Nanobody design against T-cadherin

T-cadherin target sequence: SILATPILIPENQRPPFPRSVGKVIRSEGTEGAKFRLSGKGVDQDPKGIFRINEISGDVSVTRPLDREAIANYELEVEVTDLSGKIIDGPVRLDISVID

Starting nanobody, numbered sequentially along the chain: QVQLVESGGGLVQAGDSLRLSCAASGRPGKYSADGWFRQALGKEREFVAVIFWFIDRAYYTDSVKGRFTISRDNAKNTVYLQMNSLKPEDTAVYYCARIEPGIDVHYLDAEDYDYWGQGTQVTVSS

Predicted complex (target, then binder):
């Protein structure tokens, strides 16, 4: 199963970017499989704010965040096999921007 | 400083239920989380469950999902672990812990928790 606990990110962080902000765990590991992240802030506008390492599950933010603009991101994490078939998830990943 | 005190451990038989309590001397911060870890003889301390102050969610290790429930009573400043359908594999010292918010904290990693109780023994006989 996938365990995606909340991630807290201070607003207006200074470089460097991308910056590791958390990690998603899969109890079975990711041999022959890949993490996939989706939602508003990833593949829906505003795009490209968060990324996940498809092997390690490391989540990174690509730019400073503005809590006044978007205070919470409700993302989804899935695991796919190498052909792209979903084999685990989706599970919610909540990212909260804090003062 | 926050002090955490566990209670409710004991010797029970497989299939029984037990409720652990963790009384805290200080209120959690807005972004704090409270969790339970356990350590069986000869093993490393492992994550069991965590509950968050700022969202209405709890998270569990796979081996306890559906059997254990973490909850809290804010008026009593106490966190609970309801353990149902206990198995001999659940035998361990159970620790409650509190993590204060910070950059790069990992809620499953015992190393990131700031405050720890002294533990309470749970023994499940077959």
């Amino acid at each position: 199963s996938i365990l995606a606990t909340p991630i807290l990110i201070p607003e207006n962080q200074r470089p460097p970017f991308p910056r590791s902000v958390g990690k998603v765990i899969r109890s079975e590991g990711t041999e022959g499989a890949k993490f996939r992240l989706s939602g508003k802030g990833v593949d829906q506008d505003p795009k490209g704010i968060f990324r996940i390492n498809e092997i390690s599950g490391d989540v990174s933010v690509t730019r400073p965040l503005d809590r006044e603009a978007i205070a919470n991101y409700e993302l989804e994490v899935e695991v796919t096999d190498l052909s792209g078939k979903i084999i685990d998830g989706p599970v919610r990943l909540d990212i909260s921007v804090i003062d | 400083q926050v002090q955490l005190v566990e209670s409710g451990g004991g010797l029970v038989q497989a299939g029984d239920s037990l409720r652990l309590s963790c009384a805290a001397s200080g209120r959690p911060g807005k972004y704090s989380a409270d969790g339970w870890f356990r350590q069986a003889l000869g093993k490393e301390r492992e994550f069991v469950a965590v509950i968050f102050w700022f969202i209405d969610r709890a998270y569990y290790t796979d081996s306890v999902k559906g059997r254990f429930t973490i909850s809290r009573d804010n008026a009593k400043n106490t966190v609970y672990l309801q353990m149902n359908s206990l198995k001999p594999e659940d035998t361990a010292v159970y620790y409650c812990a509190r993590i204060e918010p910070g950059i790069d904290v990992h809620y499953l990693d015992a190393e990131d928790y700031d405050y720890w109780g002294q533990g309470t023994q749970v023994t499940v006989s077959s």

All structures and outcomes here are computed predictions, not measurements.

The first candidate swaps the binder's Tyr59 to Arg and Leu108 to Glu. Tyr59, in CDR2, lies along the target's Leu3, Ala4, Thr5 and Pro6, and Leu108, in CDR3, also meets Leu3. This variant is predicted to lose a great deal of affinity, so the starting design remains the incumbent. No reliable docked arrangement emerges. Both swaps bring charge to a largely nonpolar stretch, where shedding water would be costly, and either could be responsible.

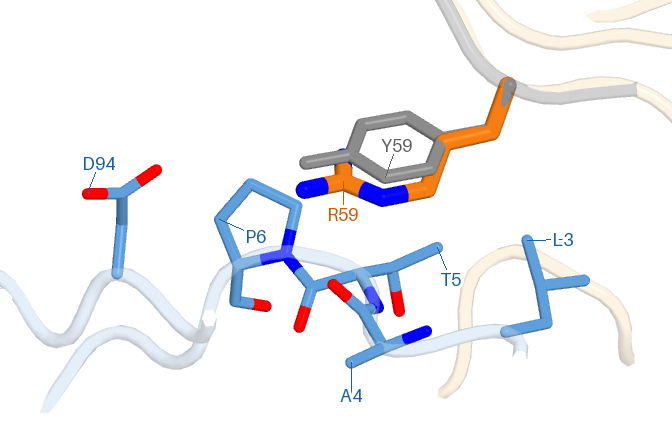
Tyr59 to Arg, overlaid on the earlier pose near target Leu3 to Pro6 and Asp94, with the old side chain gray, the new one orange and target residues blue. Throughout, dashed lines are the polar contacts of just the one model drawn; some don't hold up in repeat predictions, and the text doesn't count them.

Next come Phe54 to Val in CDR2 and Pro101 to Ala in CDR3. Phe54 rests against the target's Pro6 and Leu8, while Pro101 only grazes Leu8. Carrying both, the binder is expected to bind worse than the incumbent. Val54 keeps Leu8 but lets go of Pro6, and Ala101 has no lasting contact. The binder's His106 picks up target Lys23, while its Lys65 loses a hydrogen bond to target Ser1. Valine is probably too short to replace the ring, though the swaps are not separated here.

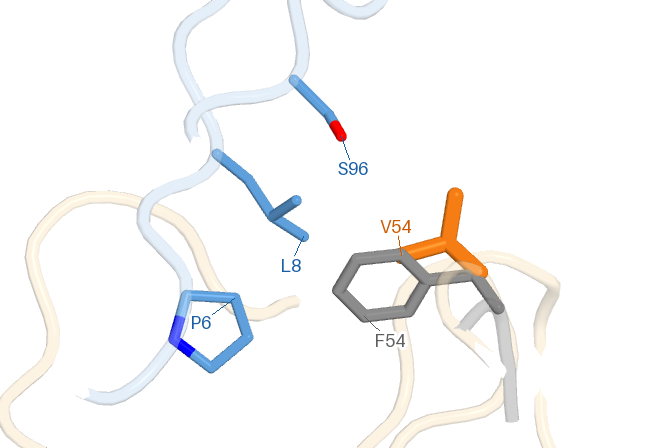
Phe54 to Val, with target Pro6, Leu8 and Ser96.

Another candidate pairs Ile55 to Leu in CDR2 with Asp104 to Val in CDR3. Ile55 sits on the target's Pro6, and Asp104 brushes its Ser20 and Val21. The prediction is essentially no change, and the incumbent stays. Leu55 keeps Pro6, as one might expect of an isomer, and Val104 settles against Val21. That added nonpolar contact brings the pair no evident benefit.

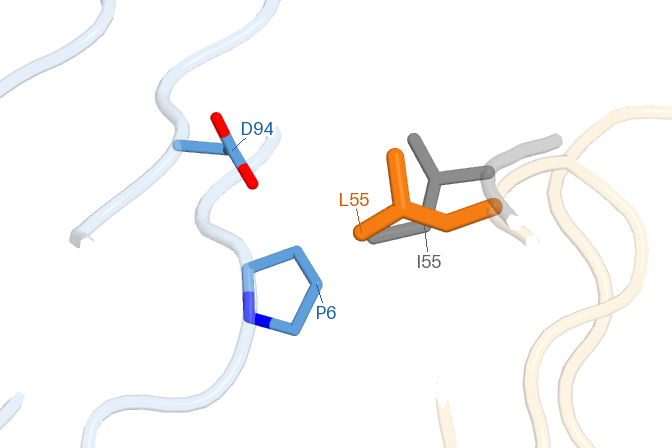
Ile55 to Leu, with target Pro6 and Asp94.

Ile55 to Leu then returns alongside His106 to Asn in CDR3. In the incumbent, Ile55 touches the target's Pro6 and His106 has no consistent partner. The modeled complex suggests that this pair tightens binding, and both swaps are carried forward in a new incumbent. Leu55 now reaches target Asp94 as well as Pro6, while Asn106 makes no stable contact. Leucine's different branching may fit better, but it also appeared in the previous, neutral pair, so neither swap can take the credit alone.

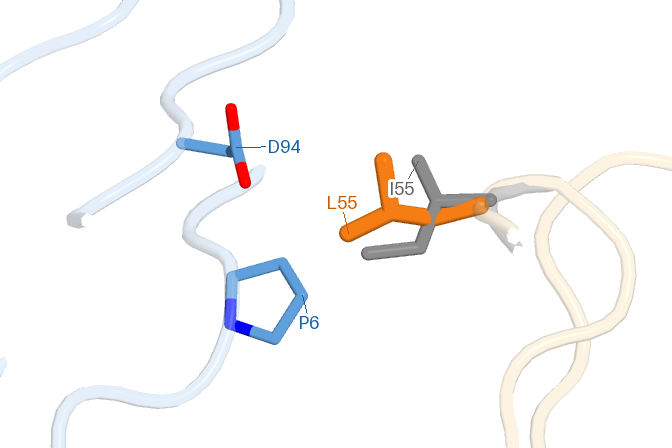
Ile55 to Leu in the Asn106 candidate, with target Pro6 and Asp94.

The following candidate changes Tyr31 to Phe in CDR1 and Leu55 to Gln. Tyr31 lies against the target's Leu8 and Ile98, and Leu55 against its Pro6 and Asp94. According to the prediction, the binder becomes far worse at holding the target, and the pair is dropped. The complex has no dependable pose to inspect. Removing the tyrosine hydroxyl might matter, as might placing a polar amide against the proline ring, but the two cannot be told apart.

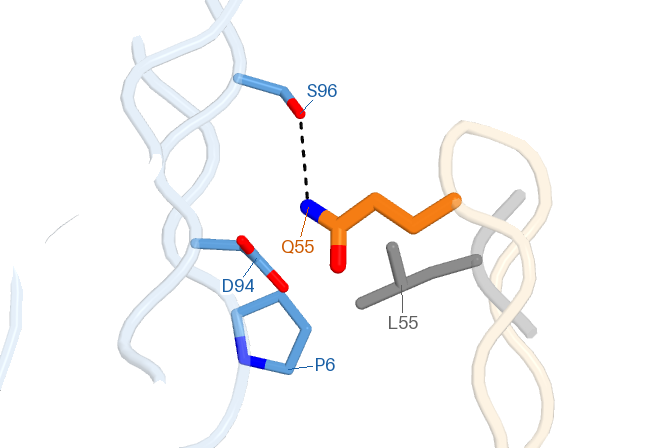
Leu55 to Gln, with target Pro6, Asp94 and Ser96.

Gly29 to Ser alters a CDR1 residue with no regular target contact. With this swap, computed binding comes out about equal to the incumbent's, and the glycine is kept. Ser29 finds no partner either, so the loop seems to tolerate a small side chain here without profiting from it.

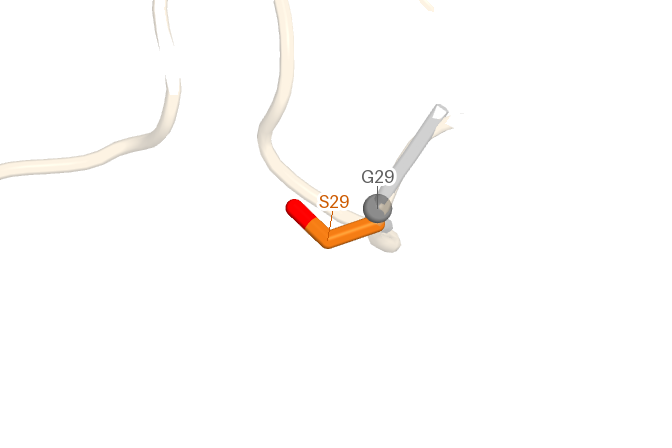
Gly29 to Ser, with no target residue near enough to draw.

Phe54 to Leu, on its own, replaces the ring that spans the target's Pro6 and Leu8. The Leu54 variant is predicted to lose affinity and is set aside. Leucine only skims target Leu8 and Ser96. The binder's Ile103 gains Ile98, but its Leu55 slips off Asp94 and its Arg57 no longer leans on Arg92. Together with the valine result, this suggests that hydrophobicity alone is insufficient at position 54, and that the broad, flat ring helps seat its CDR2 neighbors.

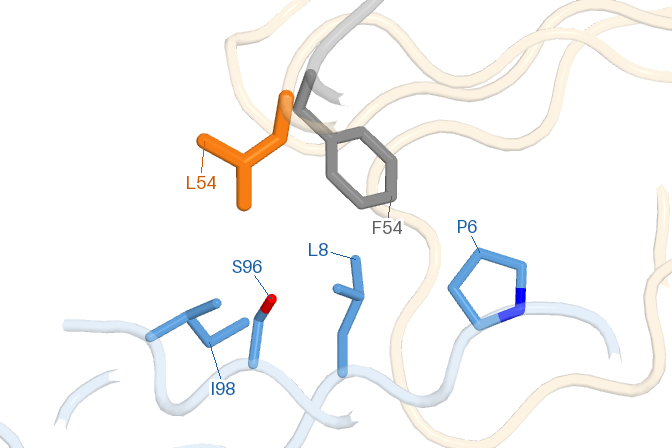
Phe54 to Leu, with target Pro6, Leu8, Ser96 and Ile98.

Arg57 to His and Tyr59 to Phe come together in CDR2. Arg57 forms a salt bridge with the target's Asp94 and lies against its like-charged Arg92, while Tyr59 covers target Leu3 through Pro6. Carrying these swaps, the binder is expected to bind much like the incumbent, which stays. His57 hydrogen-bonds to Asp94, and Phe59 covers the same stretch as the tyrosine. The ring thus looks more important than the hydroxyl at 59. Histidine may offset the lost salt bridge by keeping a polar link while avoiding repulsion from Arg92.

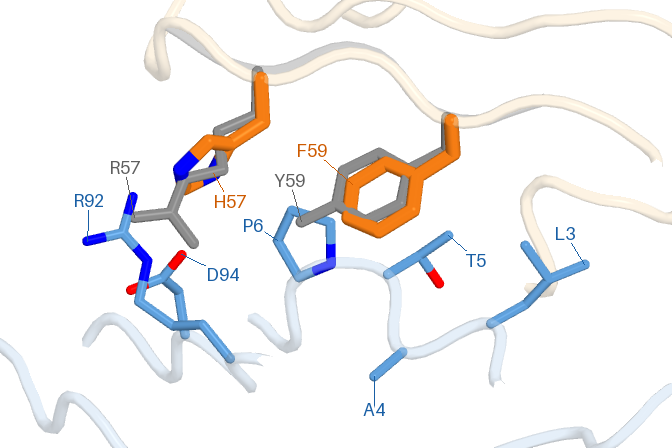
Arg57 to His and Tyr59 to Phe, with target Leu3 to Pro6, Arg92 and Asp94.

Tyr31 to His and Phe54 to Thr change two rings that share the target's Leu8, with Tyr31 also touching Ile98 and Phe54 touching Pro6. The prediction is a large regression from the incumbent. No credible binding pose remains. Both replacements are smaller and more polar, which plausibly leaves the hydrophobic patch around Leu8 poorly covered, though their separate shares are unknown.

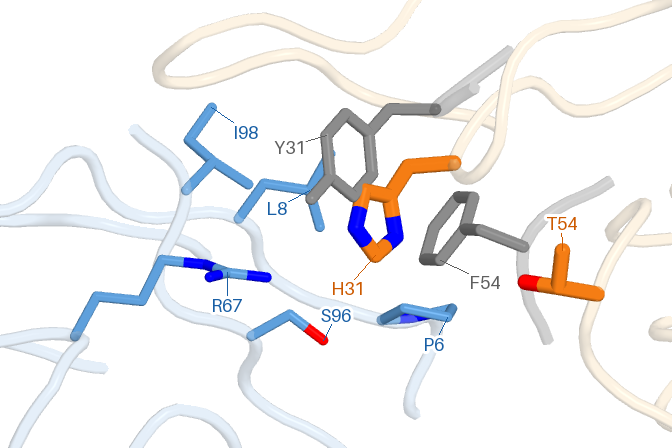
Tyr31 to His and Phe54 to Thr, with target Pro6, Leu8, Arg67, Ser96 and Ile98.

Phe52 to Leu is a single swap of the CDR2 ring that sits over the target's Thr5 and Pro6. The modeled complex suggests that it loosens binding severely, and it is not kept. Leu52 retains only Pro6. The binder's Tyr107 now touches Pro6 too, and its Arg57 stops resting on target Arg92. Aromatic faces pair well with proline rings, and leucine probably offers too little surface to hold this segment.

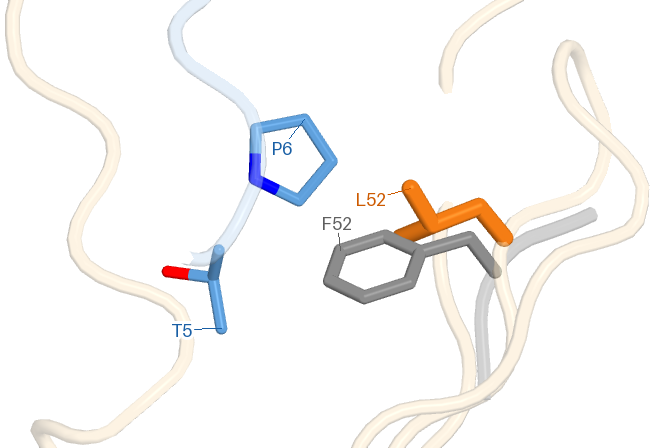
Phe52 to Leu, with target Thr5 and Pro6.

The next candidate combines Tyr31 to Val with Asp104 to Glu. Tyr31 covers the target's Leu8 and Ile98, whereas Asp104 is only in glancing contact with its Ser20 and Val21. According to the prediction, the pair makes the binder much worse at holding the target, and the incumbent stands. The docking is too uncertain to assign contacts. Losing the large ring seems a likelier cause than lengthening a peripheral acid, but that remains an inference.

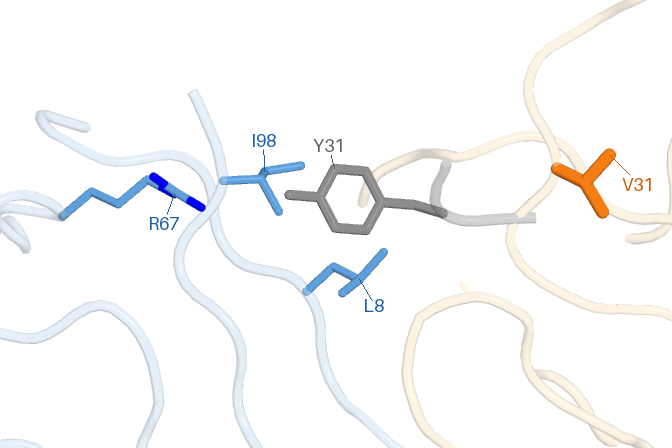
Tyr31 to Val, overlaid on the earlier pose, with target Leu8, Arg67 and Ile98.

Arg57 to Gly removes the side chain that pairs with the target's Asp94 and lies beside its Arg92. With glycine, predicted binding comes out weaker than the incumbent's, so the arginine stays. Gly57 has no lasting contact, and the binder's framework Asp62 ends up near the like-charged target Glu28. Since histidine was tolerated in its pair, position 57 probably needs a partner for Asp94 more than a positive charge as such. Glycine may also make the loop floppier.

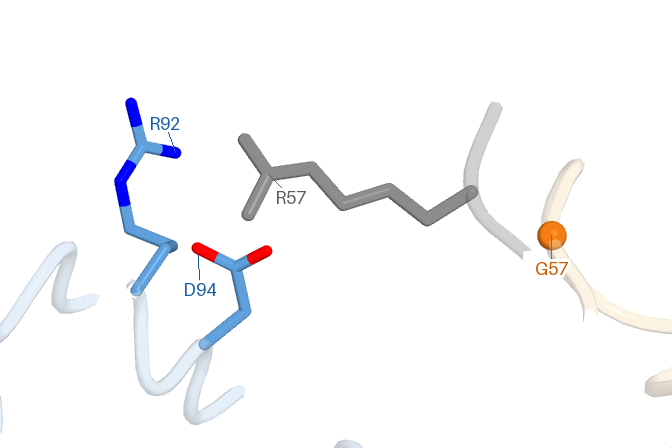
Arg57 to Gly, with target Arg92 and Asp94.

Trp53 to Ser in CDR2 is tried with Asp104 to Asn. Trp53 makes no consistent target contact, and Asp104 lightly touches the target's Ser20 and Val21. This variant is predicted to gain affinity and becomes the incumbent, with both swaps retained. Ser53 has no partner either, and Asn104 just grazes Ser20. Elsewhere, the binder's Leu108 gains target Ile25 and its Lys30 is no longer close to the like-charged Arg67, although its Asp62 approaches Glu28. Shedding bulk and a charge may let the loops settle better, but the swapped residues' own contacts do not explain the gain.

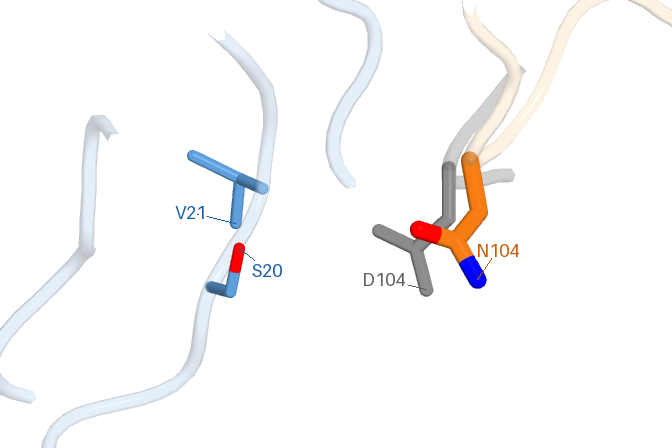
Asp104 to Asn, with target Ser20 and Val21.

Leu55 to Met and Leu108 to Phe follow. Leu55 touches the target's Pro6 and Asp94, and Leu108 now lies between its Leu3 and Ile25. Carrying the pair, the binder is expected to bind worse than the incumbent. Met55 keeps the same partners and Phe108 adds Thr5, but the binder's Tyr59 loses Leu3. The bulkier residue at 108 may crowd the tyrosine, or the flexible methionine may fit less snugly.

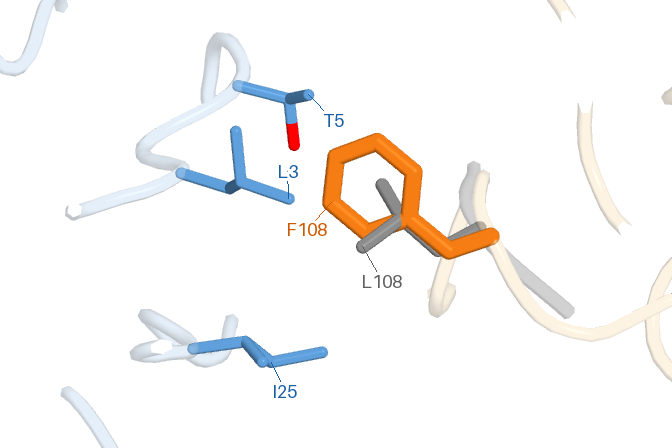
Leu108 to Phe, with target Leu3, Thr5 and Ile25.

Another candidate takes Tyr31 to Leu and Tyr59 to Asp. Tyr31 rests on the target's Leu8 and Ile98, while Tyr59 runs along its Leu3 through Pro6 and here hydrogen-bonds to the Ala4 backbone. The prediction is a steep drop from the incumbent. Leu31 loses steady contact, and Asp59 scarcely reaches Thr5 and Pro6. The binder's Arg57 leaves target Arg92 for Pro6 and the Ala4 backbone, its Phe54 gains Ser96, and its Lys65 releases Ser1. These shifts apparently cannot compensate for losing the rings at both positions.

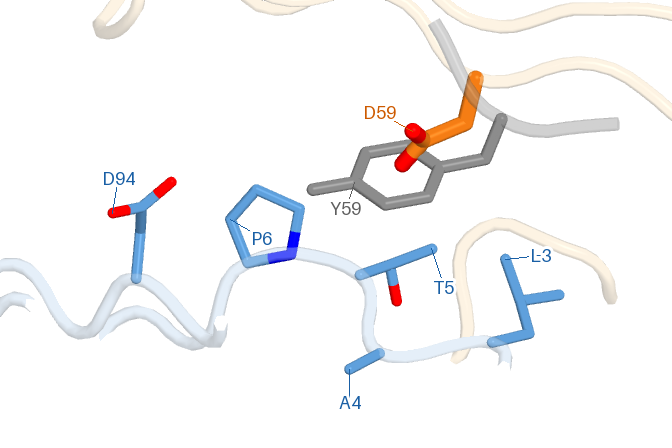
Tyr59 to Asp, with target Leu3 to Pro6 and Asp94.

Ile103 to Asn and Tyr107 to Pro both fall in CDR3. Ile103 sits against the target's Pro10 and Ile98, and Tyr107 against its Thr5. The modeled complex suggests that these swaps greatly loosen binding, and they are discarded. Asn103 only brushes target Leu8 and Pro10. Pro107 keeps Thr5, but the binder's Tyr59 loses its hydrogen bond to the Ala4 backbone. An amide is a poor match for that nonpolar patch, and proline may distort the loop, so both could contribute.

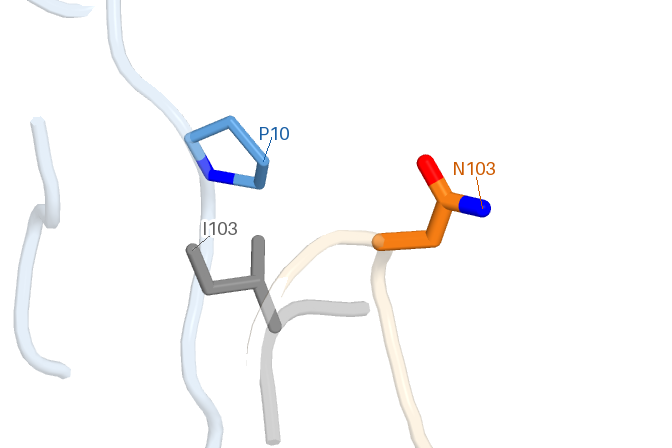
Ile103 to Asn, with the old binder overlaid on the new pose beside target Pro10.

Pro101 to Gly changes a CDR3 residue that has no stable target contact in the incumbent. According to the prediction, it makes the binder better at holding the target, and it is carried forward. Gly101 has no stable contact either, so direct interactions do not explain the result. A freer backbone may help the loop position nearby residues such as Ile103.

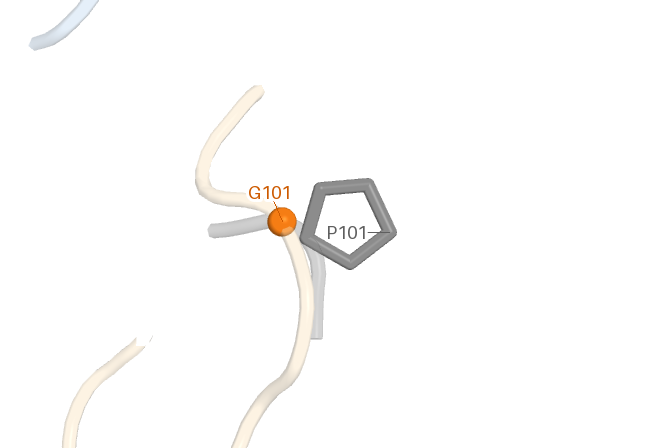
Pro101 to Gly, with no target residue near enough to draw.

That candidate is the best overall, combining Trp53 to Ser, Ile55 to Leu, Pro101 to Gly, Asp104 to Asn and His106 to Asn. It is predicted to bind far better than the starting design, with a confidently modeled interface.

Final sequence: QVQLVESGGGLVQAGDSLRLSCAASGRPGKYSADGWFRQALGKEREFVAVIFSFLDRAYYTDSVKGRFTISRDNAKNTVYLQMNSLKPEDTAVYYCARIEGGINVNYLDAEDYDYWGQGTQVTVSS

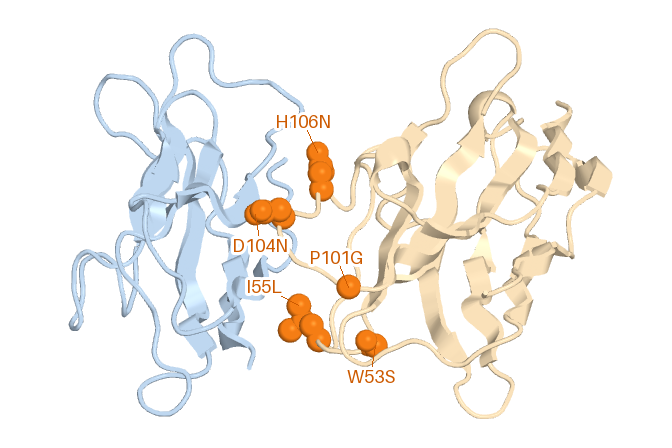
The whole final complex, with the target pale blue, the binder pale orange and side chains that differ from the start as orange spheres.

Against this target, the predictions favor aromatic and aliphatic cover over the segment from Leu3 to Pro10 and the adjoining Ile98. On the binder, that means Phe52 over target Thr5 and Pro6, Phe54 across Pro6 and Leu8, and Tyr or Phe at 59 along Leu3 through Pro6. Tyr31 looks worth keeping on Leu8 and Ile98, since every candidate replacing it fared far worse, although each carried another swap. Leu55, Ile103, Tyr107 and Leu108 complete the packing. At the edges, position 57 favors a side chain that can bond to target Asp94, and the binder's framework Asp62 and Lys65 hydrogen-bond to target Ser1, with Asp62 also reaching Ser27.

The predictions argue against shrinking the rings or putting charged or polar groups on the nonpolar patch, and extra bulk at 108 shows no benefit. The gains came mostly with swaps outside the main contacts, so the favored approach is to preserve that core and try small or neutral residues around it, as at 53, 101, 104 and 106.